# Mutations in a minibinder for a Citrobacter PapB/FocB family regulator

The binder covers a largely helical surface, with adjoining loops, on a PapB/FocB family fimbrial expression transcriptional regulator from Citrobacter. All structures and binding effects described here are computed, not measured.

Target sequence: MNKSCTALIIKLYPGKVPEQYFRKLTDISSIRSGKVIKALHDHFVRGKTRTSVCNEYSVCQGYLSVKIRELHSLNCKVNELVGELRELSDIQ

Starting minibinder, 89 residues: DYSREEVIDGYIVSAFIDDDRPDDPRAHLDIWEEDGDYEYPLIEFTGSLDELSDEELVEKVRELLLENGVSEELINKFIELFKEVLRLQ

Each trial mutates the best design so far, called the reference, and is compared with it. The first reference is the starting design, whose placement on the target is uncertain.

## Trial 1: S14T+D18W

Binder Ser14 and Asp18, both on strand 2, have no assignable contacts yet. One would expect the S14T+D18W variant to bind more weakly than the reference. Its placement is also uncertain, so contacts offer no explanation, and both mutations are dropped.

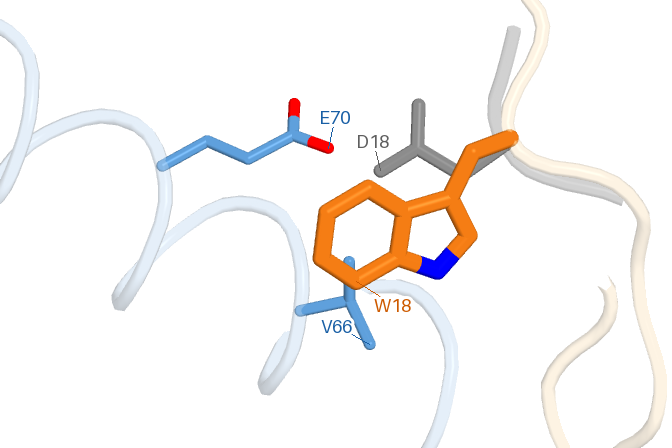
D18W near target Val66 and Glu70, with the old binder laid onto the new pose, the old side chain gray, the new one orange and target residues blue. Each close-up shows one of several predicted models, with close polar atoms joined by dashes; the description keeps to bonds found in a majority of the models.

## Trial 2: D18N

Binder Asp18, its partners still unknown, becomes a neutral amide of similar size. Predicted affinity declines, and the reference stays. No reliable complex emerges, but the result suggests that the negative charge is useful.

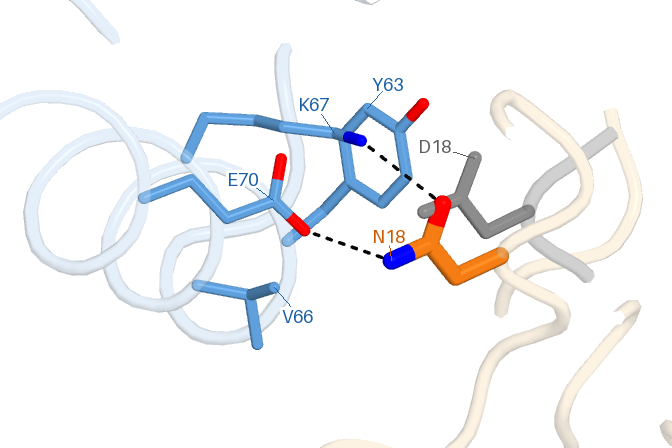
D18N with target Tyr63, Val66, Lys67 and Glu70.

## Trial 3: D9G+V58A

Binder Asp9, in a loop, and Val58, in helix 1, also lack known partners. With D9G+V58A in place, predicted binding rises, and this becomes the reference. Neither new residue touches the target consistently, so any benefit is probably indirect, perhaps through the binder's own conformation, and cannot be assigned to either alone.

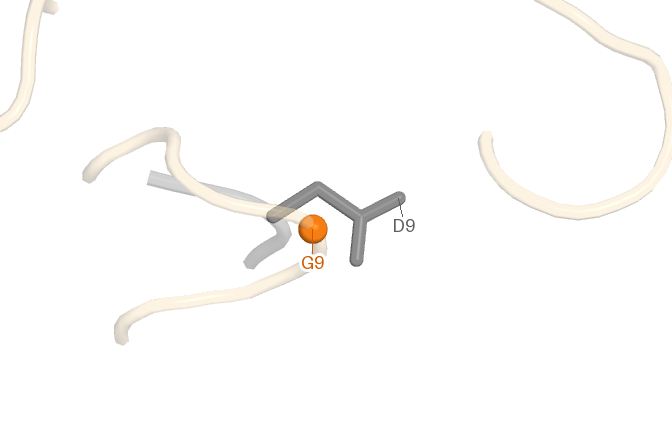
D9G, with no target residue near enough to draw.

## Trial 4: H28Y

Binder His28, on strand 3, only grazes target Val66. Carrying H28Y, the binder is predicted to bind better, and the mutation is kept. Tyr28 rests against Val66, its larger ring probably covering that hydrophobic side chain more fully.

Elsewhere, binder Phe16 reaches target Cys60, binder Trp32 meets target Gln61, and the binder's Glu39 backbone hydrogen-bonds to target Ser65. Binder Glu5 loses a hydrogen bond to the target's Gly62 backbone, while binder Asp20 and Tyr38 leave target Ile31 and Gln61, respectively.

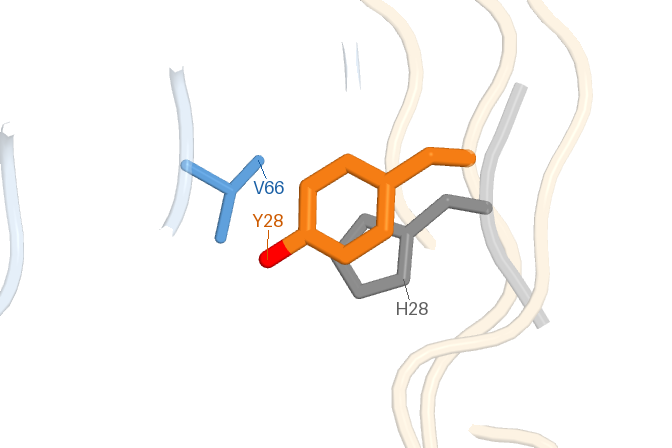
H28Y beside target Val66.

## Trial 5: E44Q

Binder Glu44, on strand 4, forms a salt bridge with target Arg69. When E44Q is applied, modelled binding weakens sharply, and Glu44 is retained. The variant has no dependable placement. Glutamine keeps the shape but not the charge, which implicates the lost salt bridge.

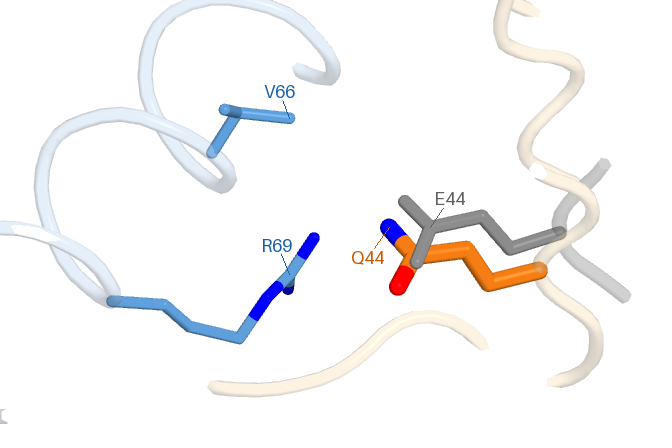
E44Q with target Val66 and Arg69.

## Trial 6: E5N+D30E

Binder Glu5, on strand 1, lies against target Cys60 and Gln61 and hydrogen-bonds to the latter's backbone; binder Asp30, on strand 3, brushes target Gly62 and Arg69. With E5N+D30E, the computed association deteriorates greatly, and the pair is discarded. The complex becomes ill-defined. Asn5 may be too short for the hydrogen bond, or Glu30 too long for its space.

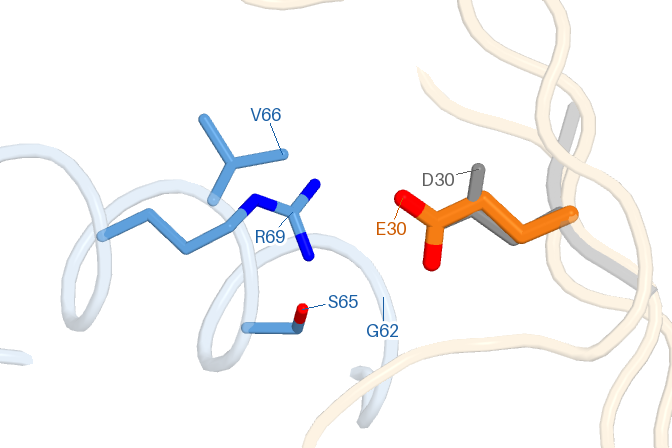
D30E with target Gly62, Ser65, Val66 and Arg69.

## Trial 7: D20I

Binder Asp20, in a loop, touches target Ser30 and pairs with the charge of target Lys67. One would expect the D20I variant to bind far more weakly, so the reference stands. Its position on the target is unresolved, plausibly because isoleucine leaves the lysine without this acidic partner.

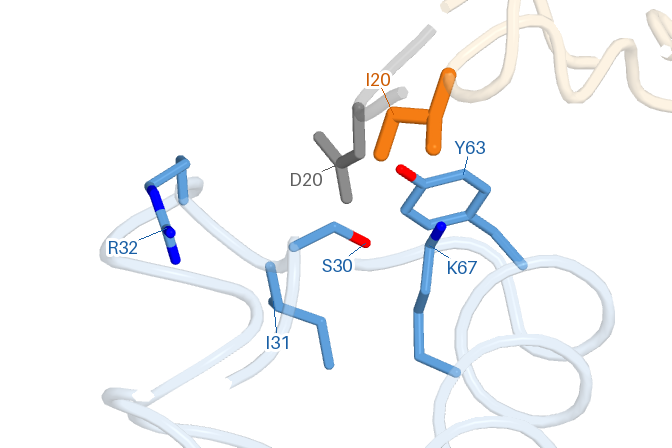
D20I with target Ser30, Ile31, Arg32, Tyr63 and Lys67.

## Trial 8: E39L

Binder loop residue Glu39 hydrogen-bonds through its backbone to target Ser65. Predicted affinity for E39L declines steeply, and Glu39 stays. No trustworthy binding mode remains. Leucine could make the same backbone bond, so that contact does not explain the loss; removing an acid near target Arg50 might.

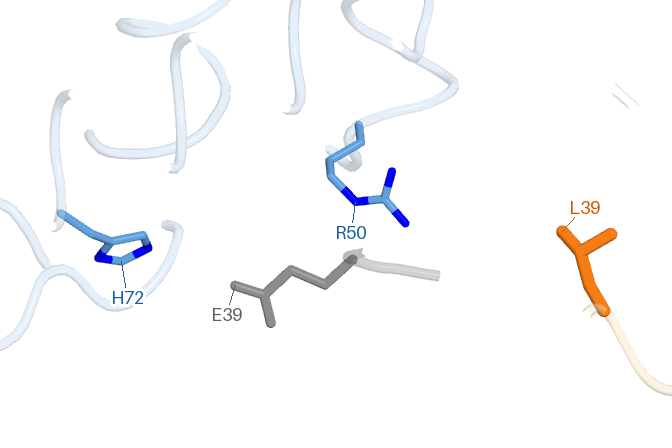
E39L with target Arg50 and His72, the variant laid onto the earlier design's pose.

## Trial 9: F16W+D37T

Binder Phe16, on strand 2, covers target Cys60, Gly62, Tyr63 and Val66, while binder loop residue Asp37 holds target Arg50 by a salt bridge and a backbone hydrogen bond. With F16W+D37T in place, predicted binding falls heavily, and neither is kept. The variant cannot be placed reliably. Crowding by tryptophan, loss of the charge pair, or both could be responsible.

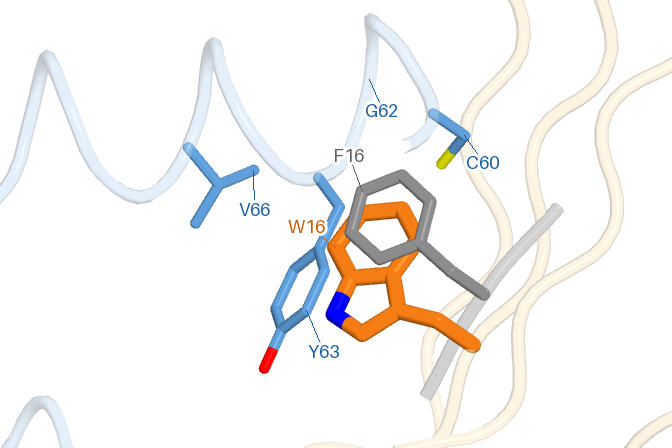
F16W with target Cys60, Gly62, Tyr63 and Val66.

## Trial 10: W32F

Binder Trp32, on strand 3, sits against target Gln61, Gly62 and Ser65. Carrying W32F, the binder is expected to bind better and becomes the reference. Phe32 keeps the same partners, and its smaller ring may allow a closer fit. Binder Asp20 and Tyr38 regain target Ile31 and Gln61, although binder Arg21 now approaches the like charge of target Lys67.

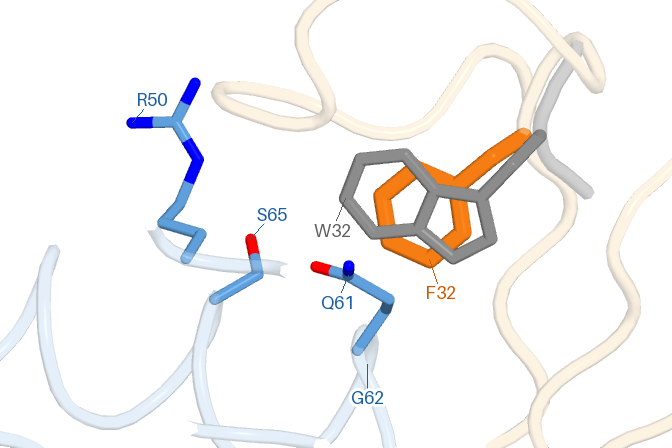
W32F with target Arg50, Gln61, Gly62 and Ser65.

## Trial 11: R21F+P41E

Binder Arg21 touches and hydrogen-bonds to target Ser30 and forms a salt bridge with target Glu70, near Lys67; binder Pro41, in another loop, skims target Ser65 and Arg69. When R21F+P41E is applied, modelled binding weakens greatly, and the reference is unchanged.

Phe21 lies against Ser30 and Glu70 without the polar bonds, while Glu41 gains a hydrogen bond to Ser65 and a salt bridge with Arg69. Binder Asp20, Glu39 and Tyr40 lose their contacts with target Ile31, Ser65 and Arg69, respectively. The losses apparently outweigh the new bonds, and removing proline may also loosen its loop.

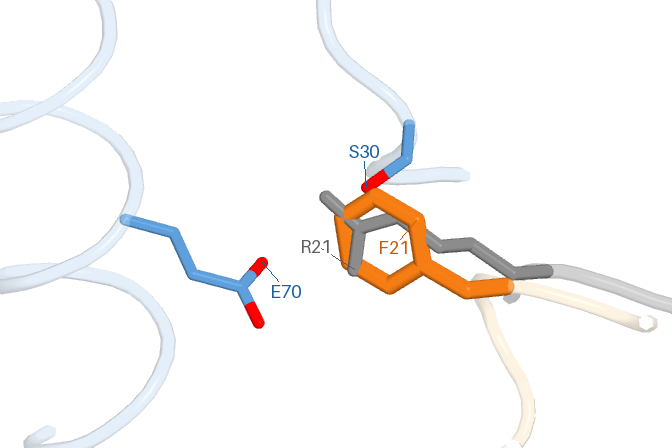
R21F with target Ser30 and Glu70.

## Trial 12: S14Y+F16Y

Binder Ser14 hydrogen-bonds to the backbone of target Gly62, and binder Phe16 still covers target Cys60, Gly62, Tyr63 and Val66. With S14Y+F16Y, the computed association deteriorates severely, and both are set aside. The docking becomes uncertain. Tyr14 may be too bulky so near the target backbone, or Tyr16 may bury an unpaired hydroxyl.

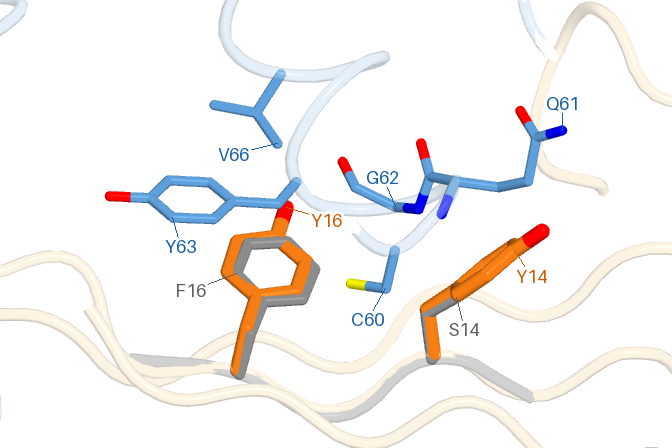
F16Y and S14Y with target Cys60, Gln61, Gly62, Tyr63 and Val66, the variant laid onto the earlier design's pose.

## Trial 13: D30V+Y40E

Binder Asp30 now rests on target Gly62, and binder loop residue Tyr40 on target Arg69. One would expect the D30V+Y40E variant to bind more tightly, and it becomes the reference. Val30 stays on Gly62, whereas Glu40 has no lasting contact. Binder Glu39 trades its backbone bond to target Ser65 for a salt bridge with target Arg50. A compact nonpolar residue may suit the glycine better than an acid, but the new salt bridge could also account for the gain.

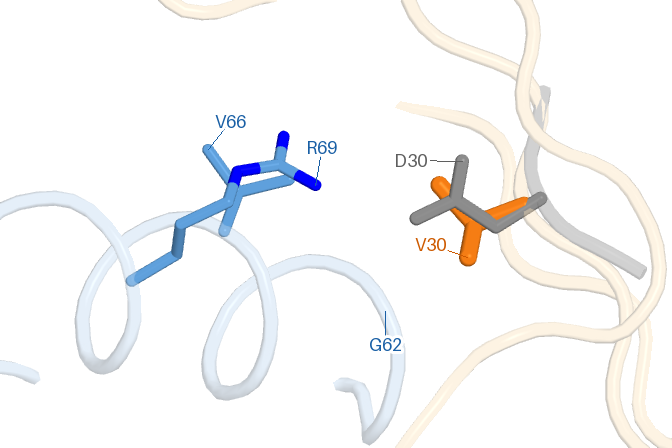
D30V with target Gly62, Val66 and Arg69.

## Trial 14: F16Y+D18Q

Binder Phe16 contacts target Gly62, Tyr63 and Val66; binder Asp18 forms a salt bridge with target Lys67, close to the like-charged target Glu70. Predicted affinity for F16Y+D18Q drops sharply, and the pair is dropped. No well-defined complex results. Every tested replacement of Asp18 removes its charge and accompanies a decline, suggesting that the lysine pairing matters, though Tyr16 may share the blame.

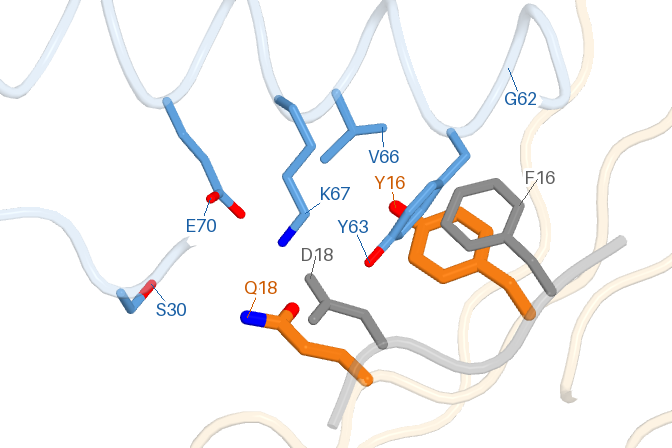
F16Y and D18Q with target Ser30, Gly62, Tyr63, Val66, Lys67 and Glu70.

## Trial 15: L42K

Binder Leu42, on strand 4, has no persistent target partner. With L42K in place, predicted binding stays about level, and the reference is retained. Lys42 also stays clear of the target, which probably explains the tolerance.

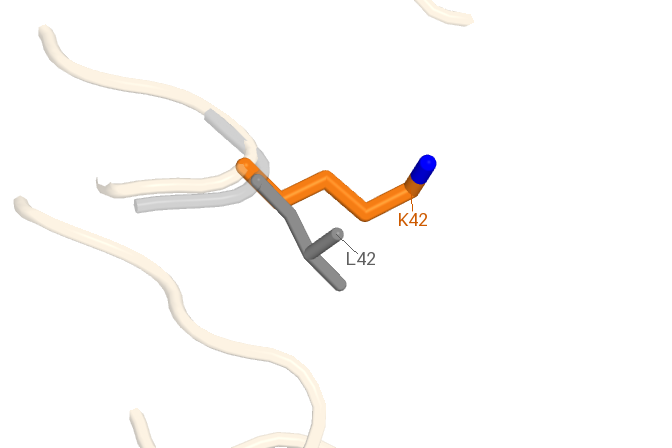
L42K, with no target residue near enough to draw.

## Trial 16: R4N+Y38W

Binder Arg4, on strand 1, grazes target Cys60; binder loop residue Tyr38 leans on target Gln61 and hydrogen-bonds through its backbone to target Arg50. Carrying R4N+Y38W, the binder is predicted to bind worse, and neither is adopted. Asn4 makes no regular contact. Trp38 keeps the tyrosine's contacts and adds target Thr51, but binder Glu39 loses its salt bridge with Arg50, possibly because the larger ring shifts the loop.

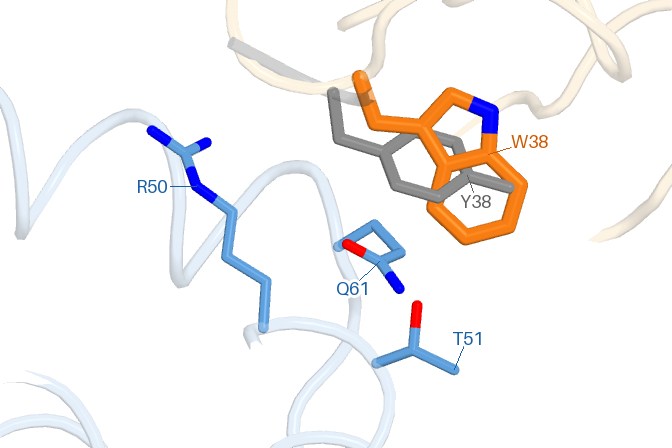
R4N+Y38W is represented by Y38W, with target Arg50, Thr51 and Gln61.

## Final design and interface preferences

The best design, from trial 13, carries D9G+H28Y+D30V+W32F+Y40E+V58A. It is predicted to bind far better than the start, with a confidently modelled interface.

Final sequence: DYSREEVIGGYIVSAFIDDDRPDDPRAYLVIFEEDGDYEEPLIEFTGSLDELSDEELAEKVRELLLENGVSEELINKFIELFKEVLRLQ

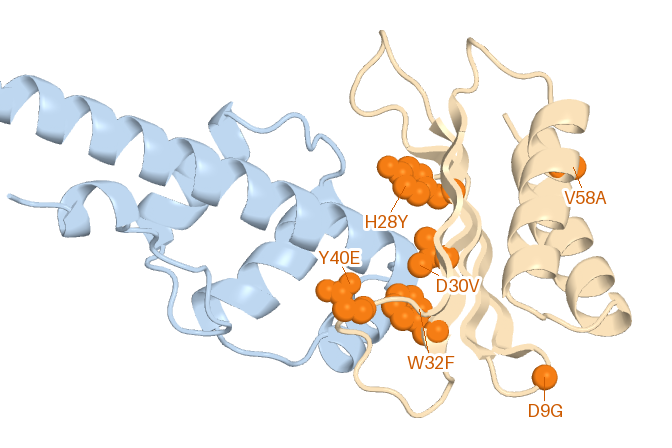
The final complex, with the target pale blue, the binder pale orange and side chains that differ from the start as orange spheres.

The predictions favor an aromatic and nonpolar center against the target's Gln61 to Val66 stretch: binder Phe16 over Gly62, Tyr63 and Val66, Tyr28 on Val66, Val30 on Gly62, and Phe32 against Gln61, Gly62 and Ser65. Binder Glu5 and the small Ser14 hydrogen-bond to the backbone of this stretch, while binder Tyr38 contacts target Gln61 and Arg50, and binder Arg21 touches target Ser30.

Around that center, they favor acids facing the target's basic residues: binder Asp18 and Asp20 for Lys67, Glu39 for Arg50, and Glu44 for Arg69. Neutralizing these acids is the clearest thing to avoid, since single mutations at each lower predicted binding. Tryptophan is less favored than phenylalanine at binder position 32, and larger side chains at binder positions 14, 16 and 38 also appear unfavorable, although these are tested only alongside other mutations.